Recognition of a transglycosylase SLT domain by an antibody Fv

The surface covered by this antibody Fv belongs to a transglycosylase SLT domain-containing protein from Cyanobacteriota. It combines a largely polar loop with a neighbouring nonpolar patch. No experimental measurements are used here, so all structures and binding effects are computational predictions.

Target sequence: MPVQAQTAPARVSTVQVAALVEALRQAAPKTGIANDGLYSEWQVMPGNIPRWSRSCIGRELTPAQFEASPATARNVLTCVMRDVLQDEYRVSGNESVAVRRAAAWWMTGDSDRYNSAQTATYTQQVLSYYQQARSNSNRPANSQSSSSQPRTTTQP

Starting Fv: VH: QVHLQQSGAELMKPGASVKISCKATGYTSTNDFIEWVKQRPGHGLEWLGEIDLDEGVAHYNEKFKGKATFTTDTSSNTAYMQLSSLTSEDSAVYYCSRILGPDETSYWGQGTSVTVSS VL: DIVMTQATPSIPVTPGESVSISCRSNKSLFNIFNGNNLYWFLQRPGQSPRLLIFRATERASGVPDRFSGSGSGTAFTLRISRVEAADVGIYFCLQNLQLPDTFGAGTKLELK

Predicted structure:
Amino acid sequence: MPVQAQTAPARVSTVQVAALVEALRQAAPKTGIANDGLYSEWQVMPGNIPRWSRSCIGRELTPAQFEASPATARNVLTCVMRDVLQDEYRVSGNESVAVRRAAAWWMTGDSDRYNSAQTATYTQQVLSYYQQARSNSNRPANSQSSSSQPRTTTQP
Amino acid sequence: QVHLQQSGAELMKPGASVKISCKATGYTSTNDFIEWVKQRPGHGLEWLGEIDLDEGVAHYNEKFKGKATFTTDTSSNTAYMQLSSLTSEDSAVYYCSRILGPDETSYWGQGTSVTVSS
Amino acid sequence: DIVMTQATPSIPVTPGESVSISCRSNKSLFNIFNGNNLYWFLQRPGQSPRLLIFRATERASGVPDRFSGSGSGTAFTLRISRVEAADVGIYFCLQNLQLPDTFGAGTKLELK
């Protein structure tokens, strides 16, 4: 029989999750849309912020508090996206597809649409930034502690 | 420049099947899609679904699942739509389109009239 | 499915007049990626649809500035100032926020 490694849940690494979070930051729209009601460099909807922060850092943040600290925002999103990327990697078995599926979820709430006329350009852009971030992580970098808190919240 | 050329009009009998072609020129080789739209006289436009020209993966409007089937021929950069079990409800003009392309443009074929006579 | 409503099926117009065409959705069409996922098309008699306005407010290439789009969220308006004979046809709104893409039923602009 084949090697057992393919039947065990593959764990996404801290480096992979960090690369995805950075890719989402770089791909976030830099729009002239005034008063869009979205927060941080990641353009997070305010309804997600209290739930995600409570789950990930043990306390509710207001949208203003989330906006004020990019480092805190990154920590919360790293916790959220670890669960998302893990689920998408389990479904697809392919790192690049998993990243595109996570991006589709981030954009639309539906990871199955990652290769659709409406979404493919964005999910490919996120994958491109992800790959750049992975290449940059070939350089020595500080380790980050991982979070084990489960998450099932969708942003769209 | 993107151009979409559709096959000619079809006069069909109930219960038959018909296959409409849409030849695309000027598309790049990445993330190219063809979308299908139905227009009946006195009705609006209905999106039937889409297909990726490179991978051949399709998404269907649930209303038309089982009625329409999308395929591609990558070597000729041609998309196809087959309509099965034709009824008078299928009499319409059918467009292939890239409704909103990546350059904030819109490309439509000339339309293919399908008439199902009882 | 997102329902797109164009309440007025036909608008008679005299050349030189200004006209507004309304479109409403049963769900907000906003996302951070496109702003408002609302588009306006014109179909002249015997022709394929032509894009006029993308993302609710932006004119497509080659569209005269007498066409303008406004609105956000669930309510949108296409405004045509100084209507010309060439402007006759059916105007459709489209949403592409959520599959399936859906169109309004159309508003026909007629000379009279």
């Amino acid at each position: 029989m084949p090697v057992q490694a393919q039947t065990a849940p593959a764990r996404v690494s801290t480096v992979q999750v960090a690369a995805l979070v950075e890719a989402l930051r770089q791909a976030a729209p830099k729009t002239g849309i005034a008063n869009d009601g979205l927060y941080s460099e990641w353009q997070v909807m305010p309804g997600n912020i209290p739930r995600w922060s409570r789950s990930c850092i043990g306390r509710e943040l207001t949208p203003a508090q989330f906006e004020a600290s990019p480092a805190t925002a990154r920590n919360v999103l790293t916790c959220v996206m670890r669960d998302v990327l893990q689920d998408e990697y389990r479904v697809s078995g392919n790192e690049s597809v998993a990243v595109r599926r996570a991006a589709a979820w981030w954009m639309t709430g539906d990871s199955d649409r990652y290769n659709s006329a409406q979404t493919a350009t964005y999910t490919q852009q996120v994958l491109s930034y992800y790959q750049q971030a992975r290449s940059n992580s070939n350089r020595p970098a500080n380790s980050q502690s991982s979070s084990s808190q489960p998450r099932t919240t969708t942003q769209p | 420049q993107v151009h979409l050329q559709q096959s000619g009009a079809e006069l069909m009998k109930p219960g038959a099947s018909v296959k409409i072609s849409c030849k695309a020129t000027g598309y790049t080789s990445t993330n190219d899609f063809i979308e299908w739209v139905k227009q009946r006289p006195g009705h609006g436009l209905e999106w039937l679904g889409e297909i990726d020209l490179d991978e051949g993966v399709a998404h269907y409007n649930e209303k038309f699942k089982g009625k329409a089937t999308f395929t591609t021929d990558t070597s000729s950069n041609t998309a196809y739509m087959q309509l099965s079990s034709l009824t008078s409800e299928d009499s319409a003009v059918y467009y292939c389109s890239r409704i909103l392309g990546p350059d904030e443009t819109s490309y439509w074929g000339q339309g293919t009239s399908v008439t199902v006579s009882s | 499915d997102i329902v797109m409503t164009q309440a007025t099926p036909s608008i008679p117009v005299t050349p030189g007049e200004s006209v507004s065409i309304s479109c409403r959705s049963n769900k907000s069409l906003f996302n951070i990626f496109n702003g408002n996922n609302l588009y306006w098309f014109l179909q002249r008699p015997g022709q394929s649809p032509r894009l006029l306005i993308f993302r609710a407010t932006e004119r497509a290439s080659g569209v005269p500035d007498r066409f303008s789009g406004s609105g956000s969220g669930t309510a949108f308006t296409l405004r045509i100032s100084r209507v010309e004979a060439a402007d006759v046809g059916i105007y459709f709104c489209l949403q592409n926020l959520q599959l399936p893409d859906t169109f309004g039923a159309g508003t026909k602009l007629e000379l009279k």

Numbering is sequential along each chain. Binder residues are marked VH or VL, and unmarked residues belong to the target. At the start, VH covers Asn115, Ser116, Ala117 and Ala120. VL reaches Arg113 and Gln118 through CDR-L3, and the patch of Pro29, Leu38, Met107 and Tyr122 through CDR-L1. Each variant is compared with the baseline, the best design so far.

1. If we mutate VH glutamate 35 to leucine and VL asparagine 96 to threonine, the prediction is much looser binding. In the baseline, VH Glu35 grazes Ala117, while VL Asn96 lies against Gln118 and hydrogen-bonds to it through its own backbone. The variant cannot be placed reliably on the target. Removing a charge or adding a branch near the backbone may disturb the fit, and the starting design stays.

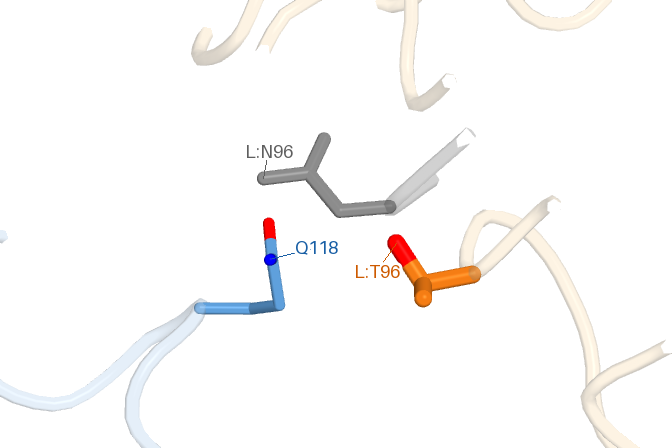
VL asparagine 96 to threonine beside Gln118, with the old side chain gray, the new one orange and target residues blue. Only one of the repeated predictions is pictured each time, with dashes for its possible hydrogen bonds; only those that persist from model to model count as bonds in the text.

2. Taken together, VH asparagine 31 to proline and VL glycine 35 to aspartate appear to disfavor predicted binding strongly. VH Asn31 only brushes Ala120 and Gln124, and VL Gly35 has no lasting contact, yet the variant has no dependable binding mode. Since both mutations restrict backbone freedom, altered CDR shape is a possible cause.

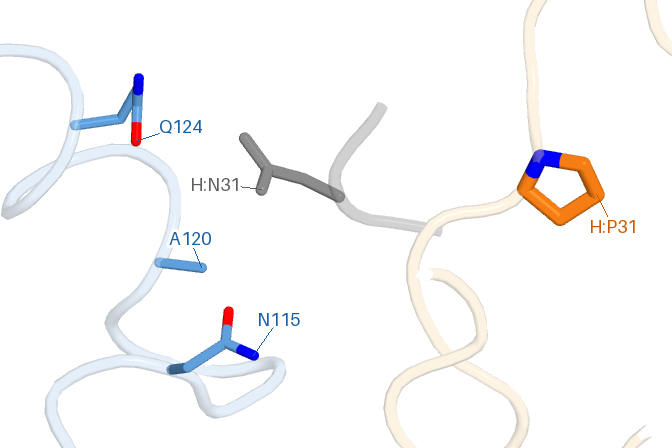
VH asparagine 31 to proline near Asn115, Ala120 and Gln124, overlaid on the baseline pose.

3. VH phenylalanine 33 to leucine with VL asparagine 96 to histidine: a probable large impairment in modelled binding. The VH Phe33 ring in CDR-H1 rests on Asn115, Ser116, Ala117 and Ala120, and leucine keeps its nonpolar character without its flat face. Histidine also puts a ring where VL Asn96 meets Gln118. No convincing complex forms, and either mutation could be responsible.

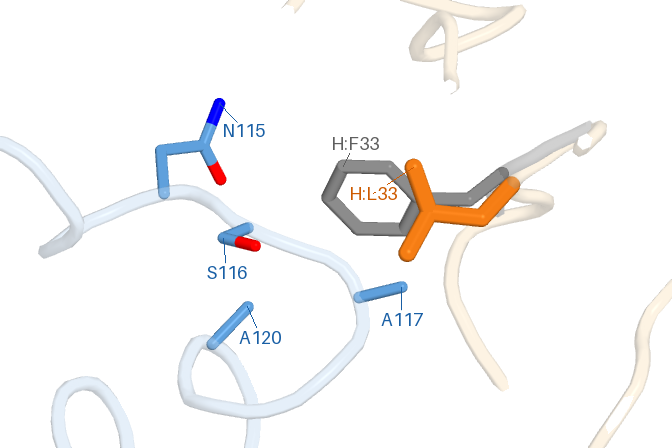
VH phenylalanine 33 to leucine with Asn115, Ser116, Ala117 and Ala120, overlaid on the baseline pose.

4. Mutating VH phenylalanine 33 to aspartate, VH arginine 98 to tyrosine and VL asparagine 96 to leucine may render the binder far less potent than the baseline, by prediction. A small charged group replaces a broad packing surface, CDR-H3 loses an arginine at the edge of Ala117, and a hydrocarbon replaces the amide beside Gln118. The pose becomes too uncertain to separate these effects.

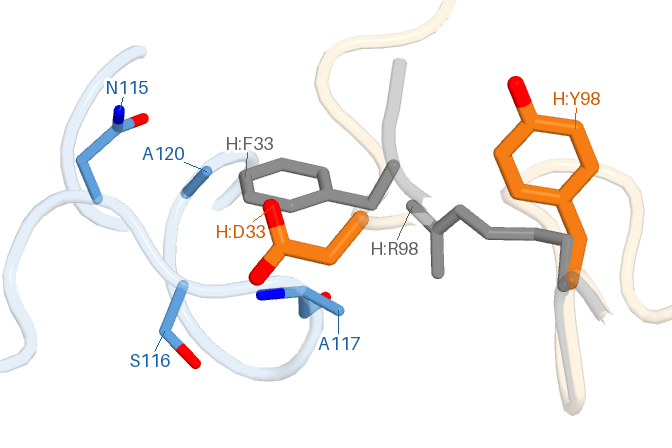
VH phenylalanine 33 to aspartate and arginine 98 to tyrosine with Asn115, Ser116, Ala117 and Ala120, overlaid on the baseline pose.

5. The variant carrying VH phenylalanine 33 to leucine, VH histidine 59 to arginine and VL glycine 35 to methionine, modelled with the target, is seemingly a much weaker binder. Both VH mutations remove rings that rest on Ser116, while the VL glycine has no regular partner. The complex is again poorly defined. VH Leu33 has now fared badly in different company, which raises suspicion without isolating it.

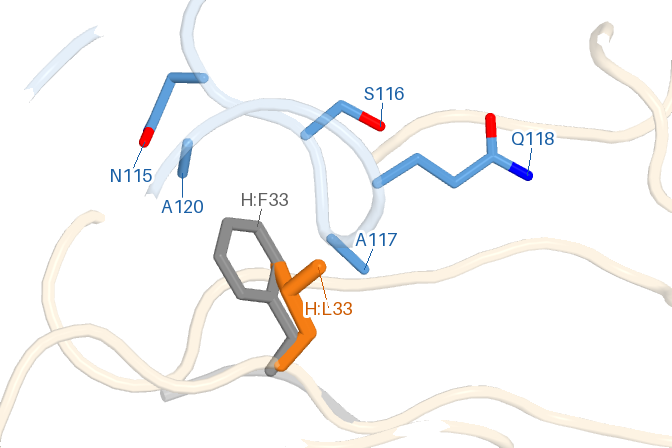
VH phenylalanine 33 to leucine with Asn115 through Gln118 and Ala120, overlaid on the baseline pose.

6. With VL phenylalanine 33 to leucine, asparagine 96 to tyrosine and leucine 99 to isoleucine, the Fv is predicted to bind worse. VL Leu33 keeps Met107 and Tyr122 but loses Pro29, as does VL Ile32. VL Tyr96 lies against Gln118 without the former hydrogen bond, and VL Ile99 still meets Arg113. VH Glu50 also loses its bond to Ser116. A new contact between VL Phe30 and Leu38 apparently does not compensate, and the baseline holds.

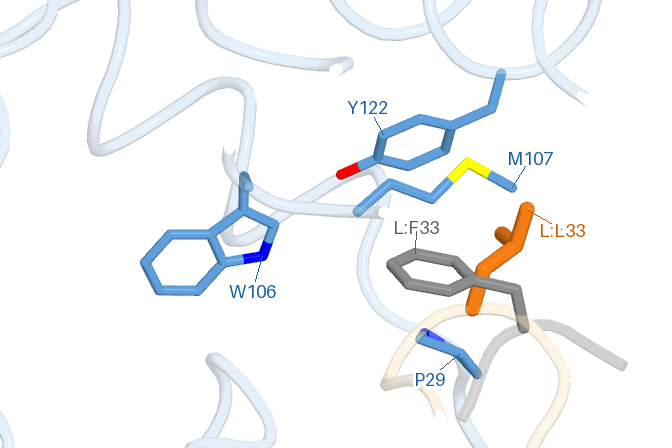
VL phenylalanine 33 to leucine among Pro29, Trp106, Met107 and Tyr122.

7. If we mutate VL isoleucine 32 to valine and VL asparagine 34 to leucine, the prediction is tighter binding. The smaller valine still covers Pro29 and Leu38. VL Asn34 has no stable partner, whereas leucine settles against Met107, a natural match of nonpolar side chains. Nearby, VL Asn31 gains a hydrogen bond to the Met107 backbone, VL Phe33 reaches Trp106, and VL Asn37 bonds to Gln118. CDR-L1 seems to seat better as a whole, and both mutations enter the baseline.

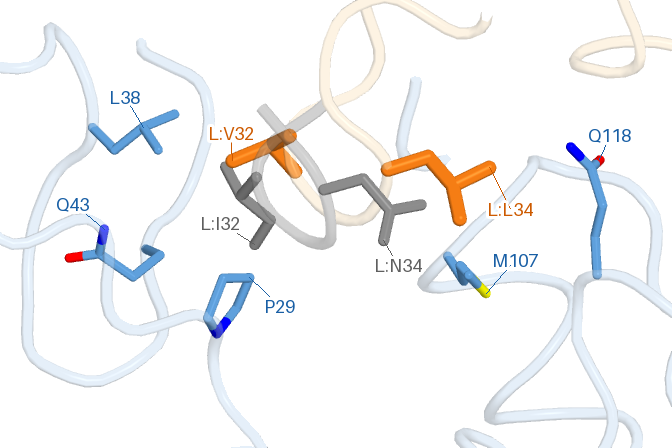
VL isoleucine 32 to valine and asparagine 34 to leucine with Pro29, Leu38, Gln43, Met107 and Gln118.

8. In combination, VH threonine 30 to arginine and VL asparagine 31 to glycine appear to weaken predicted binding greatly. VH Thr30 has no persistent contact, but VL Asn31 bonds to the Met107 backbone. Glycine has no amide to offer and may loosen CDR-L1. With no reliable pose for the variant, a role for the arginine cannot be excluded.

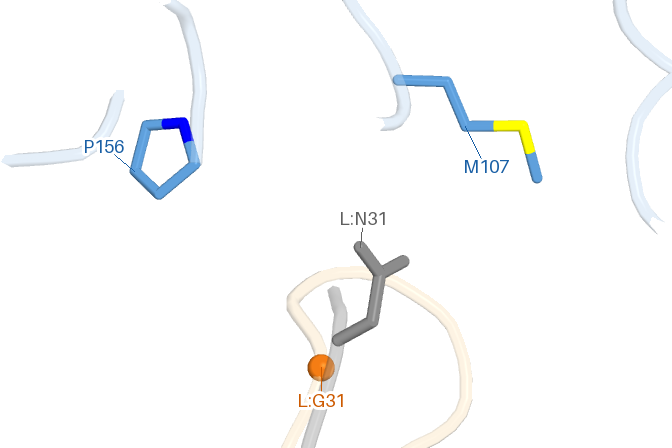
VL asparagine 31 to glycine with Met107 and Pro156, overlaid on the baseline pose.

9. VH threonine 30 to leucine with VH glutamate 55 to leucine: a probable large impairment in computed binding. VH position 30 stays out of contact. VH Leu55 cannot make the glutamate's hydrogen bond to Asn115, and merely skims Val97 and Arg101 as the Fv shifts. VH Phe33 leaves Ala117 and Ala120 for Tyr114, and VH Glu50 no longer rests on Ser116. New bonds from VH Asp52 to Tyr114 and VH Arg98 to the Asn115 backbone do not rescue the variant. A polar group at VH 55 may help hold the Fv in register.

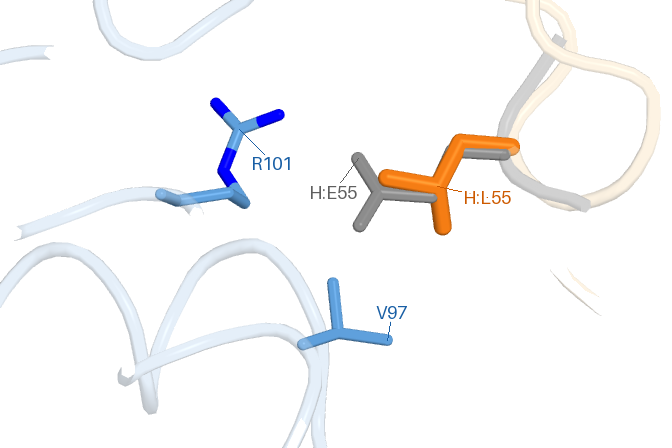
VH glutamate 55 to leucine near Val97 and Arg101, with the baseline binder overlaid on the new pose.

10. Mutating VH phenylalanine 33 to leucine, VL asparagine 31 to tyrosine and VL valine 32 to arginine may leave the binder much less potent in the model. Besides removing the VH ring, this replaces the amide bonded to Met107 and puts a long, charged side chain where valine meets Pro29 and Leu38. Each is a plausible mismatch, and no trustworthy pose emerges.

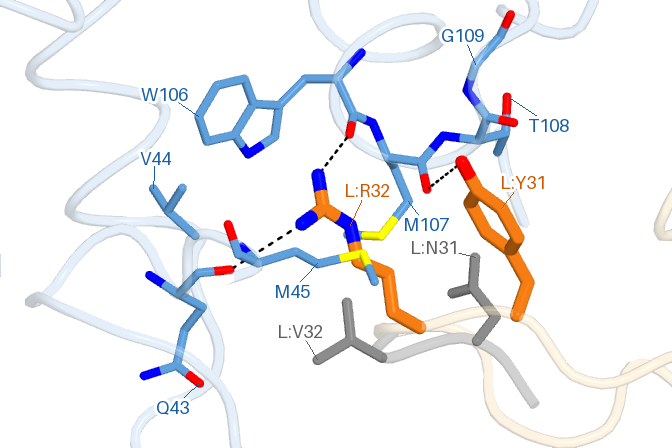
VL valine 32 to arginine and asparagine 31 to tyrosine with Gln43 through Met45 and Trp106 through Gly109.

11. The variant with VH asparagine 31 to alanine, VH glutamate 50 to glycine and VL asparagine 96 to valine is seemingly a far weaker binder when modelled. In the current baseline, VH Asn31 hydrogen-bonds to Thr121, VH Glu50 to Ser116 and the Ala117 backbone, and VL Asn96 to Gln118. None of the replacements has a polar side chain, which may explain why the Fv finds no settled position.

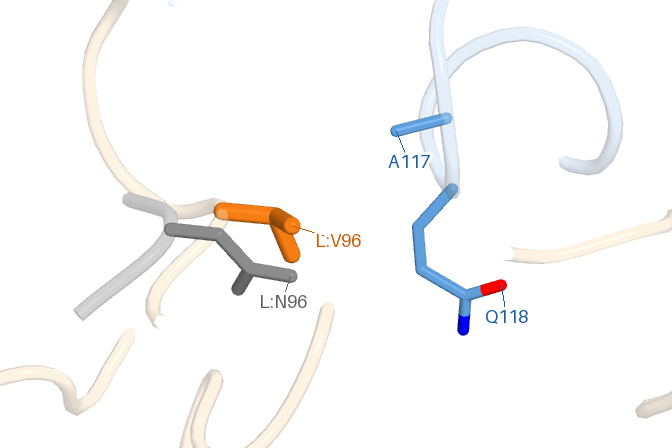
VL asparagine 96 to valine beside Ala117 and Gln118.

12. With VH asparagine 31 to leucine and VH phenylalanine 33 to histidine, the Fv probably binds about equally, according to the model. VH Leu31 gives up the Thr121 bond. VH His33 no longer covers Ala120, but lies on Ser116 and Ala117 and bonds to the backbone of Asn115 and Ala117. VH Glu50 loses its Ser116 bond while gaining contact with Ala117, VH Arg98 bonds to the Ala117 backbone, and VL Leu34 reaches Gln118. Gains and losses seem to cancel, suggesting that a polar ring can serve at VH 33. Neither mutation is kept.

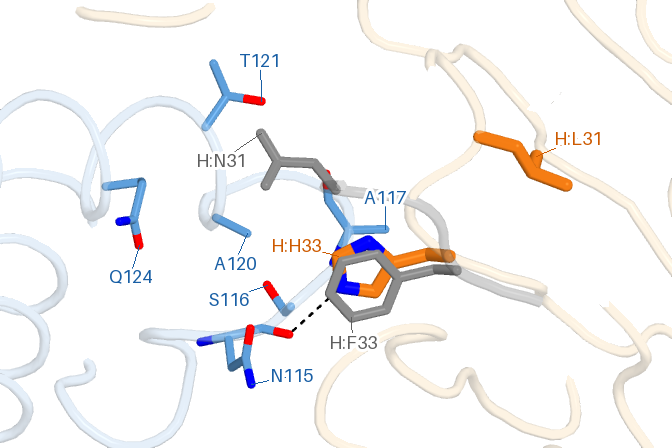
VH phenylalanine 33 to histidine and asparagine 31 to leucine with Asn115 through Ala117, Ala120, Thr121 and Gln124.

13. If we mutate VH phenylalanine 33 to leucine, VH aspartate 52 to threonine and VL asparagine 37 to leucine, we can expect much looser binding. The ring goes, along with the carboxylate that bonds to Asn115 and the amide that bonds to Gln118. The variant has no credible docked position, plausibly because both chains lose polar anchors on the target loop at once.

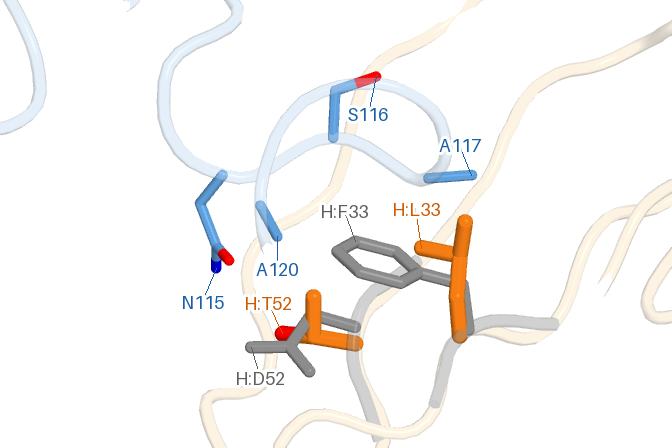
VH phenylalanine 33 to leucine and aspartate 52 to threonine with Asn115, Ser116, Ala117 and Ala120, overlaid on the baseline pose.

14. As a group, VH threonine 30 to tyrosine, asparagine 31 to histidine and histidine 59 to threonine appear to disfavor predicted binding. VH Tyr30 finds no partner, and VH His31 trades the Thr121 bond for glancing contact with Asn115 and Gln124. VH His59 lies on Ser116 and bonds to the Asp112 backbone, whereas the shorter threonine does neither. VH Arg98 gains a bond to the Ala117 backbone as VH Glu50 loses one to Ser116. Variant 12 shares that exchange and the Thr121 loss, so suspicion falls on VH 59, without proof.

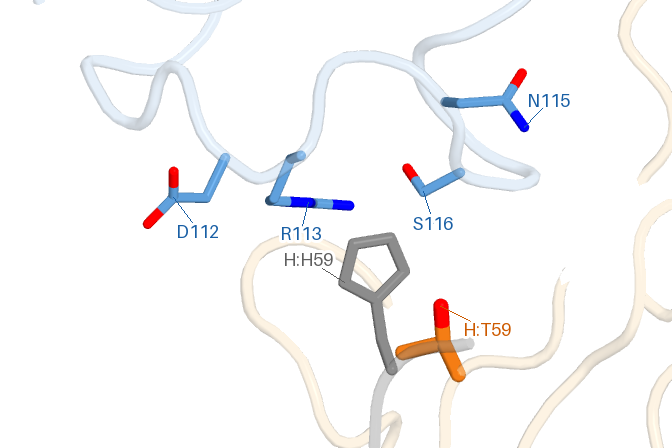
VH histidine 59 to threonine near Asp112, Arg113, Asn115 and Ser116.

15. VH glutamate 55 to asparagine, with VL asparagine 96 to glutamine and VL leucine 99 to phenylalanine: a probable improvement in predicted binding. VH Asn55 keeps the Asn115 hydrogen bond, so a charge is evidently not required for it. VL Gln96 still bonds to and lies against Gln118. VL Phe99 extends the leucine's contact with Arg113 to include Ser116. This broader coverage may account for the gain, which comes despite loss of the bond between VH Glu50 and Ser116. No mutation is isolated, and all three enter the baseline.

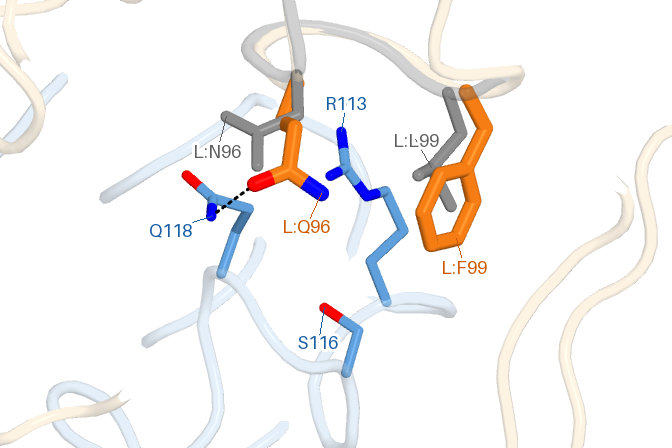
VL asparagine 96 to glutamine and leucine 99 to phenylalanine with Arg113, Ser116 and Gln118.

16. Mutating VH asparagine 55 to glutamate, VL glutamine 96 to serine and VL aspartate 101 to phenylalanine may render the binder less potent than the baseline, by prediction. The restored glutamate still bonds to Asn115. VL Ser96 bonds to Gln118 but no longer packs against it, and VL Asn37 loses its Gln118 bond. VL Phe101, replacing an aspartate now without steady contact, only skirts Arg113 and Gln118. A looser enclosure of Gln118 is a reasonable explanation, and the baseline stands.

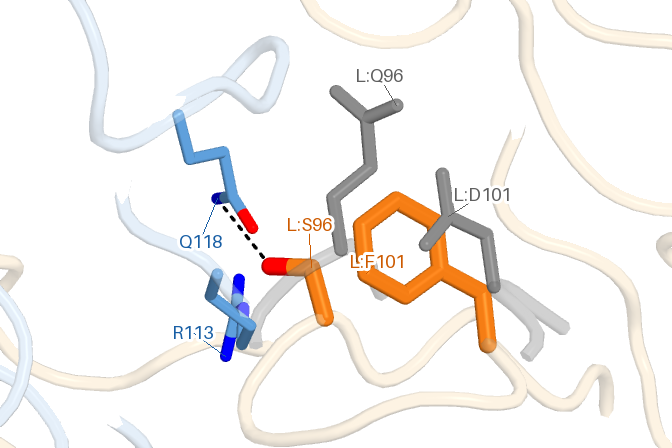
VL glutamine 96 to serine and aspartate 101 to phenylalanine with Arg113 and Gln118.

The best design overall is variant 15, which carries VH Asn55 and VL Val32, Leu34, Gln96 and Phe99. It is predicted to bind far better than the starting Fv, with moderate confidence in the modelled interface.

Final Fv: VH: QVHLQQSGAELMKPGASVKISCKATGYTSTNDFIEWVKQRPGHGLEWLGEIDLDNGVAHYNEKFKGKATFTTDTSSNTAYMQLSSLTSEDSAVYYCSRILGPDETSYWGQGTSVTVSS VL: DIVMTQATPSIPVTPGESVSISCRSNKSLFNVFLGNNLYWFLQRPGQSPRLLIFRATERASGVPDRFSGSGSGTAFTLRISRVEAADVGIYFCLQQLQFPDTFGAGTKLELK

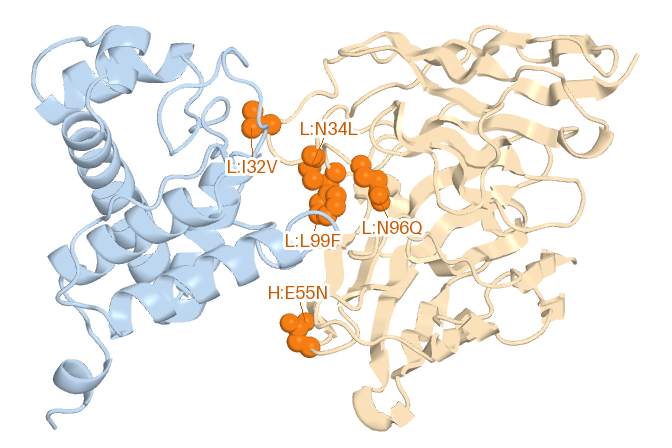
The whole final complex, with the target pale blue, the binder pale orange and side chains that differ from the start as orange spheres.

The predictions favor nonpolar cover for the patch of Pro29, Leu38, Trp106, Met107 and Tyr122. CDR-L1 supplies it through aliphatic side chains at VL 32 and 34 and an aromatic ring at VL 33, with VL Asn31 bonding to the Met107 backbone.

Along the polar loop, they favor hydrogen-bonding partners interspersed with rings. Asn115 pairs with VH Asp52 and Asn55, and the Ala117 backbone with VH Glu50. Gln118 is held by VL Asn37, Tyr39 and Gln96, with an amide side chain faring best at VL 96. Rings at VH 33, VH 59 and VL 99 cover Ser116 and its neighbours, while the VL Leu97 backbone bonds to Arg113. The bonds from VH Asn31 to Thr121 and from VH Glu50 to Ser116 seem more dispensable.

The predictions argue against losing the ring at VH 33, replacing the polar partners of Asn115, Gln118 or the Met107 backbone with nonpolar residues, introducing charge at VL 32, and replacing VL Gly35. Because every variant combines mutations, these preferences remain inferences about individual positions.